An ABC transporter domain-containing protein presents a binder with a problem of mixed chemistry. The site spreads over helices and loops, where aromatic and small nonpolar side chains lie among charged groups and exposed backbone. A partner has to cover the greasy parts without leaving polar atoms stripped of water and unpaired.

The target sequence is: MIRIEQLNYAYGHKQVLKNIDLAFPKNQFSVILGRNGCGKSTLFKLMAGLEPIEQGCVCYAGRSLASFKGKERAALLGFLPQFHKTVFPFLVKDVVITGRAAFSRFRPSAEDWARVDQALIDLDIEHLKERPYTELSGGERQLVMIARILVQAPQVILLDEPTNHLDVYYQSYLMKKLRQLSRQNFTVIAIMHDPNLAFLFADELFFMREHQVIRPDNKARITDPKFLKSVYDVEFHEAMIKDKTIVIPDHSWL

The starting design, an 85-residue minibinder, is: SLVVFVQVEGKNLAIDIFPSDDDPGLEVKVVVGYKFLDALDFELDGNIIRVIYREYDDDKYKIYEIIVDLDTQEVISYELIKDDN

Structure prediction before any mutation:
Amino acid sequence: MIRIEQLNYAYGHKQVLKNIDLAFPKNQFSVILGRNGCGKSTLFKLMAGLEPIEQGCVCYAGRSLASFKGKERAALLGFLPQFHKTVFPFLVKDVVITGRAAFSRFRPSAEDWARVDQALIDLDIEHLKERPYTELSGGERQLVMIARILVQAPQVILLDEPTNHLDVYYQSYLMKKLRQLSRQNFTVIAIMHDPNLAFLFADELFFMREHQVIRPDNKARITDPKFLKSVYDVEFHEAMIKDKTIVIPDHSWL
Amino acid sequence: SLVVFVQVEGKNLAIDIFPSDDDPGLEVKVVVGYKFLDALDFELDGNIIRVIYREYDDDKYKIYEIIVDLDTQEVISYELIKDDN
């Protein structure tokens, strides 16, 4: 379990996170929803250890993140940031092997290359191994970057808007893979702003508004349009497709 | 870990940034030509990272400085600062 307790963060005088309390269950796919600019990416940088924690706690398995040392700390978390440069001249295998840099000395070992092969197999992209990264679609590139995380063998995978700018096929495909990873002994946490993909695939949902965590009055009614309006400032309509609830934003306010 | 991939002067580099128990709480490695190189020094200021690293070729080495914008993933500067012929 990952626990965040009374976490506060500011850039100078601008408070960006206000008394954040969150707990993410182990071996599940959790999604954090909210509008852009509500503090989600800053929260992930703090959880990834890329910014110092001065007020509050980020804890893994009852231990403060700061207590993890050396390779143990580097192996705890894999992080996929929101922005990727879309063009660089690496082969897929060369991108993925860089995930071993924290764990191997001088050069990749035979075990490191075996981990690369297995990660590509697990994501059904082994056929891309010798392809230039620049020849891949955005969805294929995203899977390669996830493979790079998998070779680190992390316990927790943090993904910042992983479906952003992907077509419908790769959005669904990636969400399925992230859920499958959570069933394979990974704790997977993603930031998203699109509620419907999260409703369809996530085990647990969390909501942020204006640098704070907000919660629905009834946890069983996370699709309640009144609550979703408080998150997004948009009216929603609920719709049922088979046994699933989805929400459609009301754009008739012109 | 956070990684940035760049191409500079015909080299493909990955700059890998990950948590550390040492000050300033981060560690940096440079991957080039299947070499996992420790940063000799680095400085992260906002979104700009400056890295100094040593690249060995047998018993000789070169020291480079690279400056990268993490948001745009563009190389701002790349300089050879020492060449041990």

All structures and outcomes here are predictions, with no measured affinity behind them. Each mutant is made from the baseline, meaning the best design so far, and compared with it. Changes are always in the binder, and target residues are identified as such.

Q: Binder Gln73, in strand 8, hydrogen-bonds to the backbone of target Phe83 and Lys85 and rests against target His84 and Lys85. What does Gln73Ser do?

A: Predicted affinity is much higher, and this mutant becomes the baseline. Serine only grazes target Lys85, and binder Pro19 loses contact with target Arg73. Lost contacts do not explain a gain, though the long glutamine may have held this edge in an awkward fit.

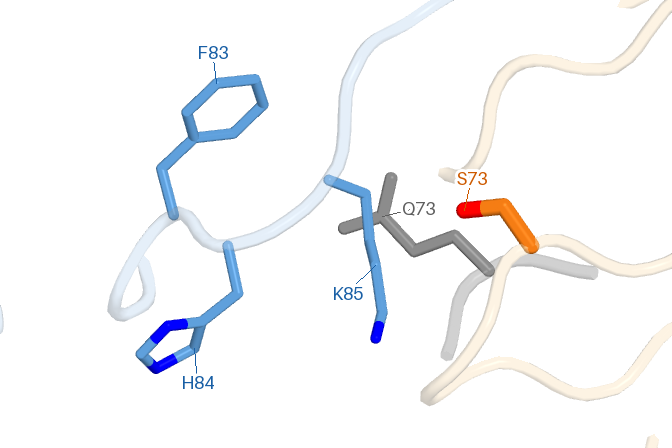
Gln73Ser beside target Phe83, His84 and Lys85, with the old side chain gray, the new one orange and target residues blue. In every panel, a dashed line is a polar contact in that particular model; the description keeps to bonds found in a majority of the models.

Q: Binder Gln7, in strand 1, lies against target Phe88, while binder loop residue Asp21 touches target Lys69 and hydrogen-bonds to the backbone of target Gly70. How does Gln7Gly with Asp21Leu fare?

A: It comes out far behind in the prediction. Glycine hardly reaches target Phe88. Leucine meets target Gly70 and Ala74 and bonds to the former through its backbone. Either change could be responsible, since glycine tends to loosen strands and leucine lacks aspartate's polar tip.

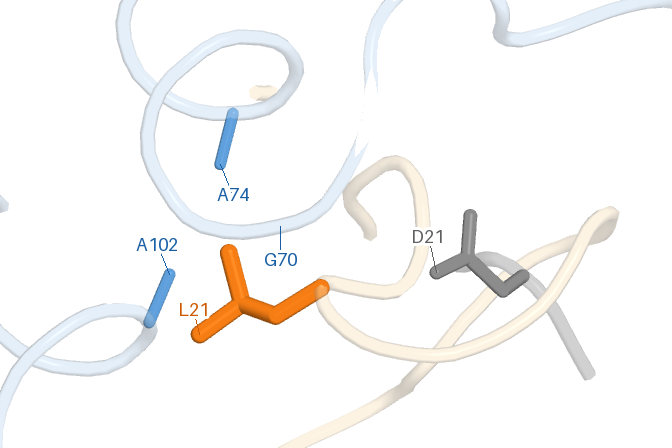
Asp21Leu near target Gly70, Ala74 and Ala102, with the old binder overlaid on the new pose.

Q: Binder Asn12, in strand 2, hydrogen-bonds to the backbone of target Pro89 and touches target Phe90. Binder Asp83, in strand 8, has no lasting contact. What follows from Asn12Pro with Asp83Glu?

A: The calculation strongly disfavors the pair. Proline still touches target Phe90 but loses the hydrogen bond, and glutamate finds no partner. Binder Ala14 leaves target Thr98, while binder Pro19 regains target Arg73. A strand distorted by proline is plausible, though that change is not tested alone.

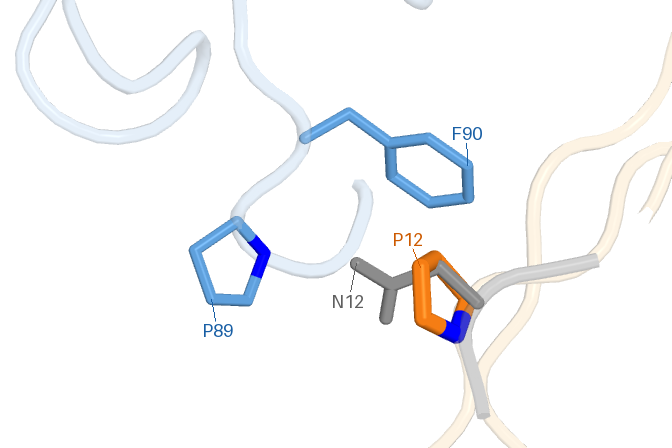
Asn12Pro beside target Pro89 and Phe90.

Q: What happens with Asp21Gly, which removes the side chain that meets target Lys69 and Gly70?

A: Predicted affinity is much lower. Glycine makes no lasting contact and the binder shifts, separating its Leu26 from target Leu50 and breaking the bonds from its Lys29 to target Ala101 and Ser104. The aspartate probably helps set the position of the whole binder.

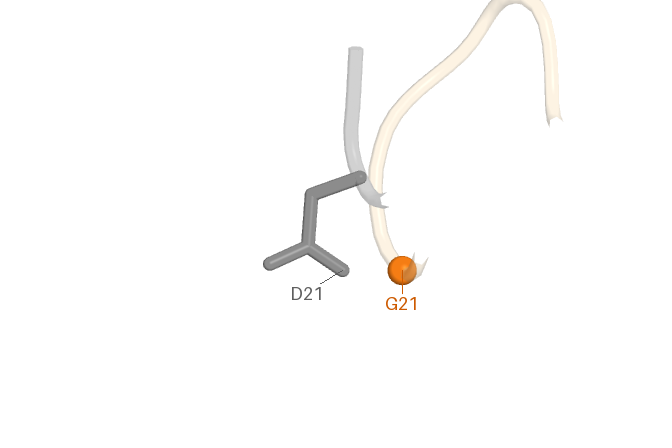
Asp21Gly, with the old binder overlaid on the new pose and no target residue near enough to draw.

Q: Binder Phe5, in strand 1, nestles among target Phe90, Val95, Thr98 and Met145, and binder loop residue Thr72 brushes target Lys85. What comes of Phe5Leu with Thr72Ser?

A: This mutant falls far behind in the prediction, and it cannot be placed reliably on the target. Leucine may be too small to fill the nonpolar patch that the ring covers, although the serine could contribute.

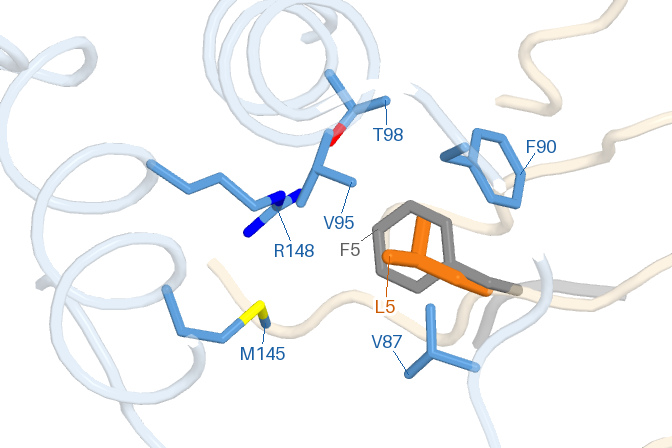
Phe5Leu among target Val87, Phe90, Val95, Thr98, Met145 and Arg148.

Q: Binder Leu26, in strand 3, leans on target Leu50. How does Leu26Tyr compare?

A: It is disfavored by the calculation. Tyrosine only skims target Leu50, and binder Asp21 loses its bond to target Gly70, although binder Phe18 picks up target Ala101. The longer, flatter side chain seems to fit this small greasy spot less well.

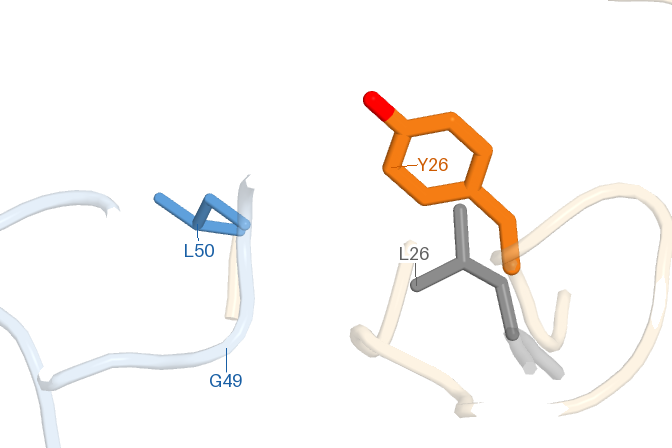
Leu26Tyr beside target Gly49 and Leu50.

Q: Binder Ala14, in strand 2, sits against target Thr98. What is the effect of Ala14Leu?

A: Predicted affinity drops sharply. No dependable arrangement of the complex emerges, so new contacts cannot be read. A likely explanation is that the sheet approaches the target helix too closely to admit much more than a methyl group.

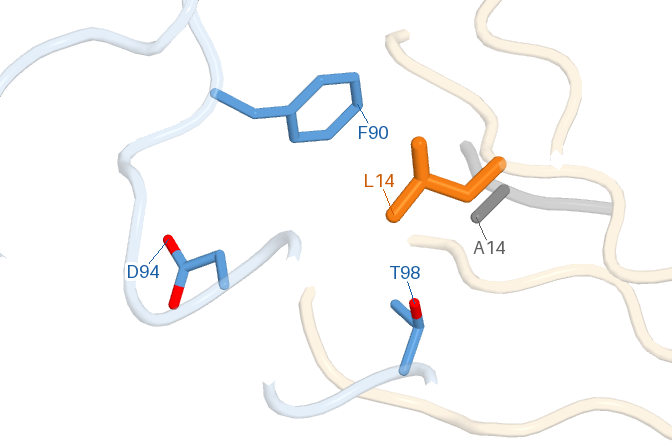
Ala14Leu near target Phe90, Asp94 and Thr98.

Q: Binder Leu13, in strand 2, grazes target Phe90. Binder Lys29, in strand 3, hydrogen-bonds to the backbone of target Ala101 and Ser104. What about Leu13Ile with Lys29Glu?

A: The pair is heavily disfavored by the calculation, and its placement is uncertain. Lysine can donate hydrogen bonds to backbone carbonyls, whereas glutamate would repel them. That could account for the result, but the isoleucine's share is unknown.

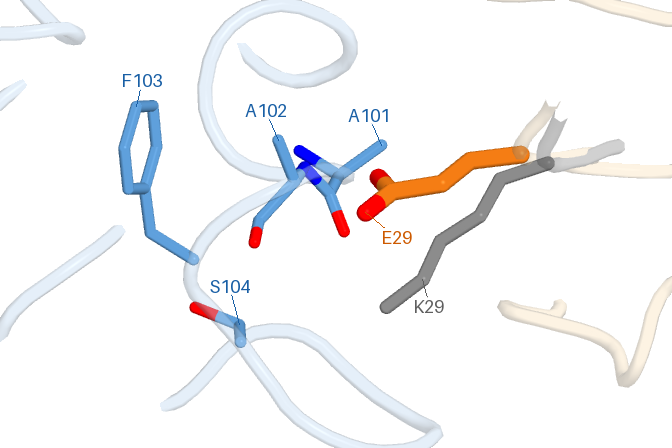
Lys29Glu overlaid on the earlier pose, near target Ala101, Ala102, Phe103 and Ser104.

Q: Binder Asn12 meets target Pro89 and Phe90, and binder Val31, in strand 3, touches target Thr98. Where does Asn12Tyr with Val31Ser land?

A: It lands far behind in the prediction, without a trustworthy docked position. Tyrosine may be too bulky to reproduce asparagine's backbone bond, and serine gives up nonpolar surface. The two effects cannot be separated here.

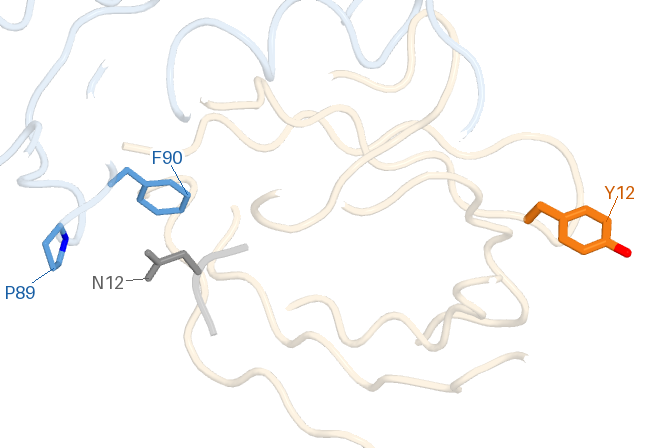
Asn12Tyr overlaid on the earlier pose, beside target Pro89 and Phe90.

Q: Binder Ala14 and Leu26 contact target Thr98 and Leu50, respectively. What do Ala14Gln and Leu26Val do together?

A: Predicted affinity is far lower, and the binder's position is unresolved. Glutamine, like leucine before it, may crowd the target helix, which would make size the issue at binder position 14. Valine may also fall short of target Leu50.

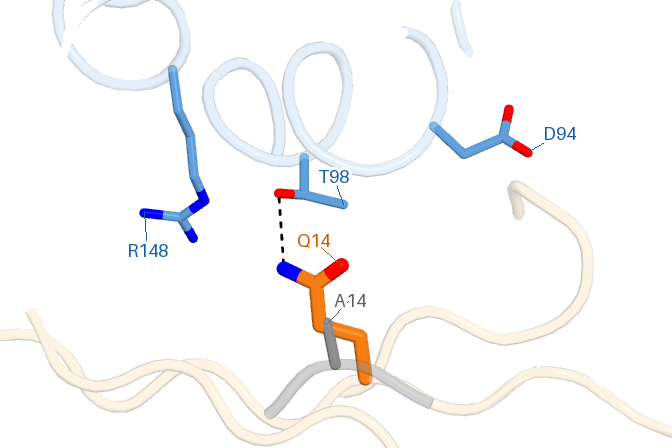
Ala14Gln near target Asp94, Thr98 and Arg148.

Q: Binder loop residue Tyr34 hydrogen-bonds to target Asp94 and also lies against target Pro108 and Trp113. How does Tyr34Asp fare?

A: The mutant comes out behind in the prediction. Aspartate gives up those contacts for a salt bridge with target Arg107. An ion pair competing with water apparently does not repay the loss of the ring and its hydroxyl.

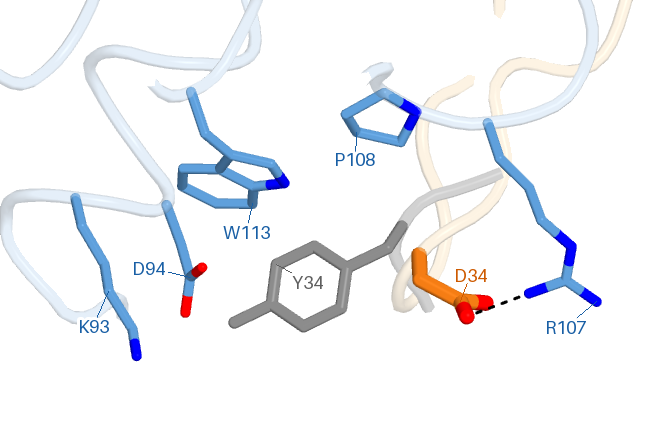
Tyr34Asp among target Lys93, Asp94, Arg107, Pro108 and Trp113.

Q: Binder Gln7 rests on target Phe88, and binder Ile17, in strand 2, just reaches target Leu50. What results from Gln7Ile with Ile17Asp?

A: The calculation disfavors this mutant by a wide margin and yields no reliable complex. Aspartate suits strands poorly and would put a charge near a target leucine, so it may disturb fold or interface. The isoleucine could matter too.

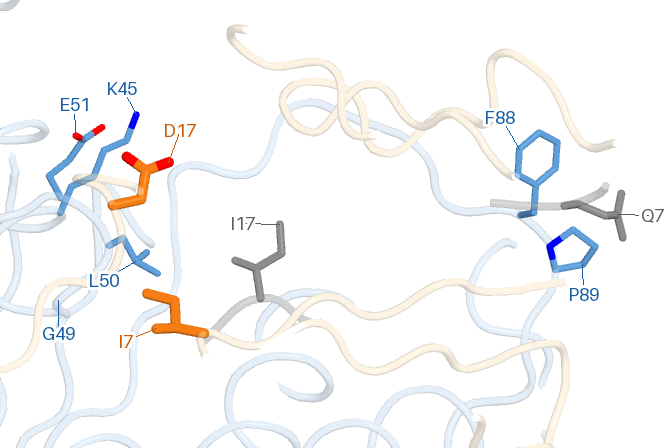
Ile17Asp and Gln7Ile overlaid on the earlier pose, with target Lys45, Gly49, Leu50, Glu51, Phe88 and Pro89.

Q: Binder Phe36, in strand 4, is surrounded by target Arg100, Ala101, Ser104, Phe106, Arg107 and Pro108, and pairs its backbone with target Phe106. Binder Thr72 brushes target Lys85. What happens with Phe36Asp and Thr72Asp?

A: Predicted affinity falls steeply, and no clear binding position remains. Replacing an enclosed ring with a small charged group probably leaves a cavity and carries a cost in dehydration, though neither change is isolated.

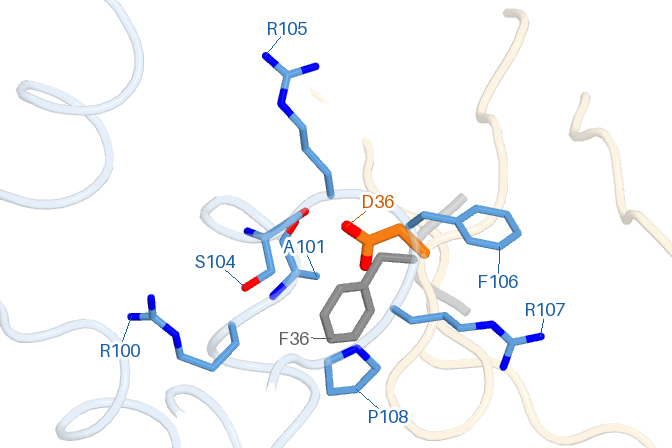
Phe36Asp overlaid on the earlier pose, among target Arg100, Ala101 and Ser104 through Pro108.

Q: Binder Phe18, in strand 2, covers target Ala102, while binder Tyr34 meets target Asp94, Pro108 and Trp113. How does Phe18Ile with Tyr34Gly compare?

A: It is disfavored by the calculation. Isoleucine touches target Ala101 and Ala102, but glycine only skims target Phe106 through Pro108. Among other adjustments, binder Phe36 trades target Arg107 for target Ile97. Losing the tyrosine is a plausible cost, consistent with Tyr34Asp.

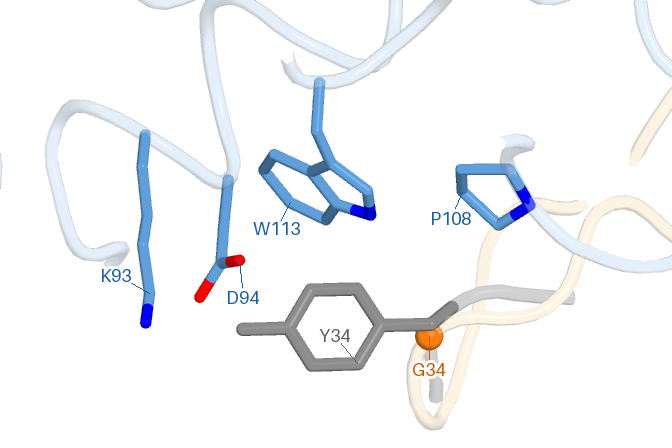
Tyr34Gly near target Lys93, Asp94, Pro108 and Trp113.

Q: Binder Tyr34 hydrogen-bonds to target Asp94, and binder Lys35, in strand 4, lies against the similarly charged target Arg107. What comes of Tyr34Phe with Lys35Glu?

A: The pair comes out far behind in the prediction and has no convincing placement. Phenylalanine lacks the bonding hydroxyl, yet mutants that lose the entire ring suffer less. This hints that the glutamate contributes, although simple charge pairing suggests the opposite. The contacts leave the matter unexplained.

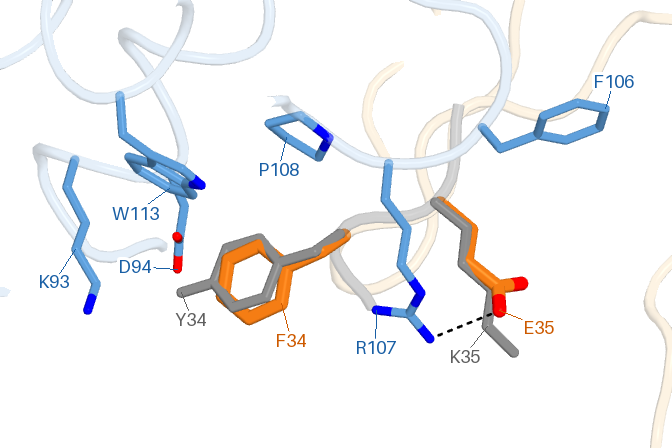
Tyr34Phe and Lys35Glu near target Asp94, Phe106, Arg107, Pro108 and Trp113.

Q: Binder Lys82, in strand 8, has no lasting contact, while binder Tyr34 touches target Asp94, Pro108 and Trp113. What does Tyr34Asp with Lys82Glu do?

A: Predicted affinity is lower. Aspartate again pairs with target Arg107, and glutamate stays unengaged. The resemblance to Tyr34Asp alone suggests that the second change adds little.

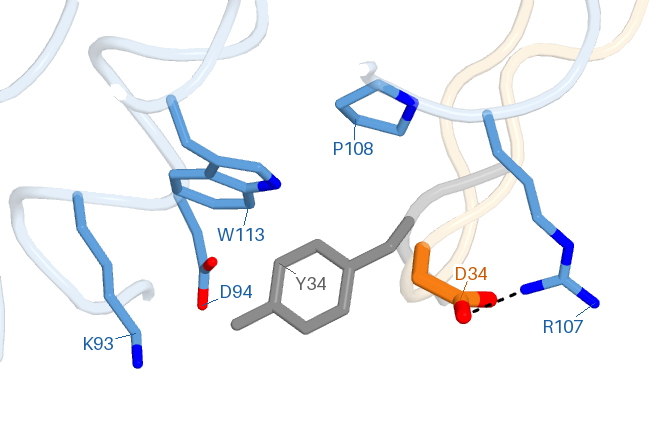
Tyr34Asp beside target Lys93, Asp94, Arg107, Pro108 and Trp113.

Q: Binder Val31 touches target Thr98, and binder loop residue Asp71 has no lasting contact. What follows from Val31Ile with Asp71Glu?

A: The calculation favors this mutant, and both changes enter the baseline. Isoleucine now rests on target Ala101, while glutamate has no steady partner. Binder Phe5 loses target Met145, and binder Ala14 loses target Thr98. A slightly larger side chain that remains nonpolar and branched may seat better against the helix, but neither change can be credited alone.

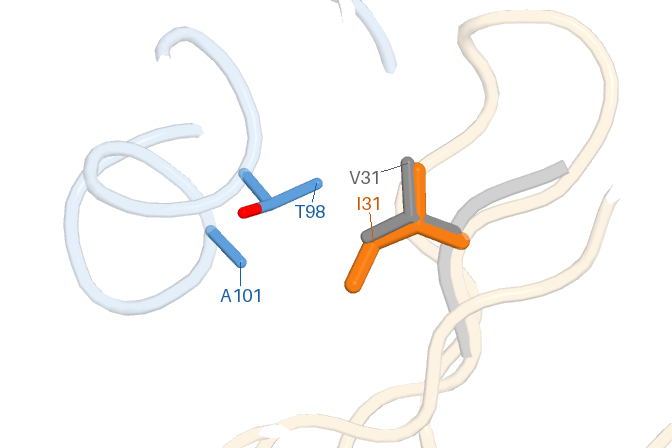
Val31Ile beside target Thr98 and Ala101.

Q: Binder Phe18 lies over target Ala102. What is the effect of Phe18Val?

A: Predicted affinity is much lower. Valine makes no lasting contact. Binder Ile31 gains target Thr98, but binder Asn12 loses its bond to target Pro89, and binder Asp16 and Leu26 part from target Ala101 and Leu50, respectively. Valine seems too short for a gap that phenylalanine and isoleucine both span.

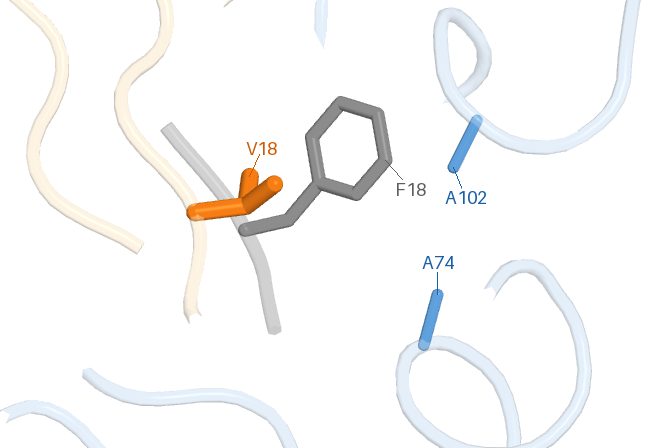
Phe18Val near target Ala74 and Ala102.

The best design overall carries Gln73Ser, Val31Ile and Asp71Glu. It comes out far ahead of the start in the prediction, with a confidently modelled interface.

Its sequence is: SLVVFVQVEGKNLAIDIFPSDDDPGLEVKVIVGYKFLDALDFELDGNIIRVIYREYDDDKYKIYEIIVDLETSEVISYELIKDDN

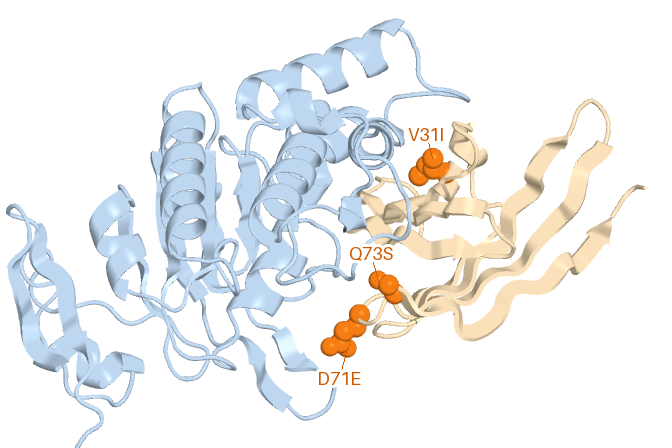
The whole final complex, with the target pale blue, the binder pale orange and side chains that differ from the start as orange spheres.

The predictions favor a binder sheet that presents nonpolar side chains of well-matched size. Aromatic rings suit binder position 5, against target Phe90, Val95 and Thr98; position 18, over target Ala102; and position 36, in the hollow between target Arg100 and Pro108. Leucine at binder position 26, alanine at 14 and isoleucine at 31 complete this face, and tyrosine at 34 combines packing with a hydrogen bond to target Asp94.

Around that face, the favored design bonds to the target backbone through its Asn12, Asp21 and Lys29, keeps its Lys35, and has serine in place of glutamine at position 73. Its Ser1 and Asp16 engage target Arg148, though neither is varied. The evidence for binder positions 5, 12, 29, 31, 35 and 36 comes only from paired changes and is less certain.

The predictions argue against bulk at binder position 14, shortening at 18 or 21, tyrosine at 26, and acidic replacements at 29 and 34 through 36, even where target Arg107 offers a salt bridge.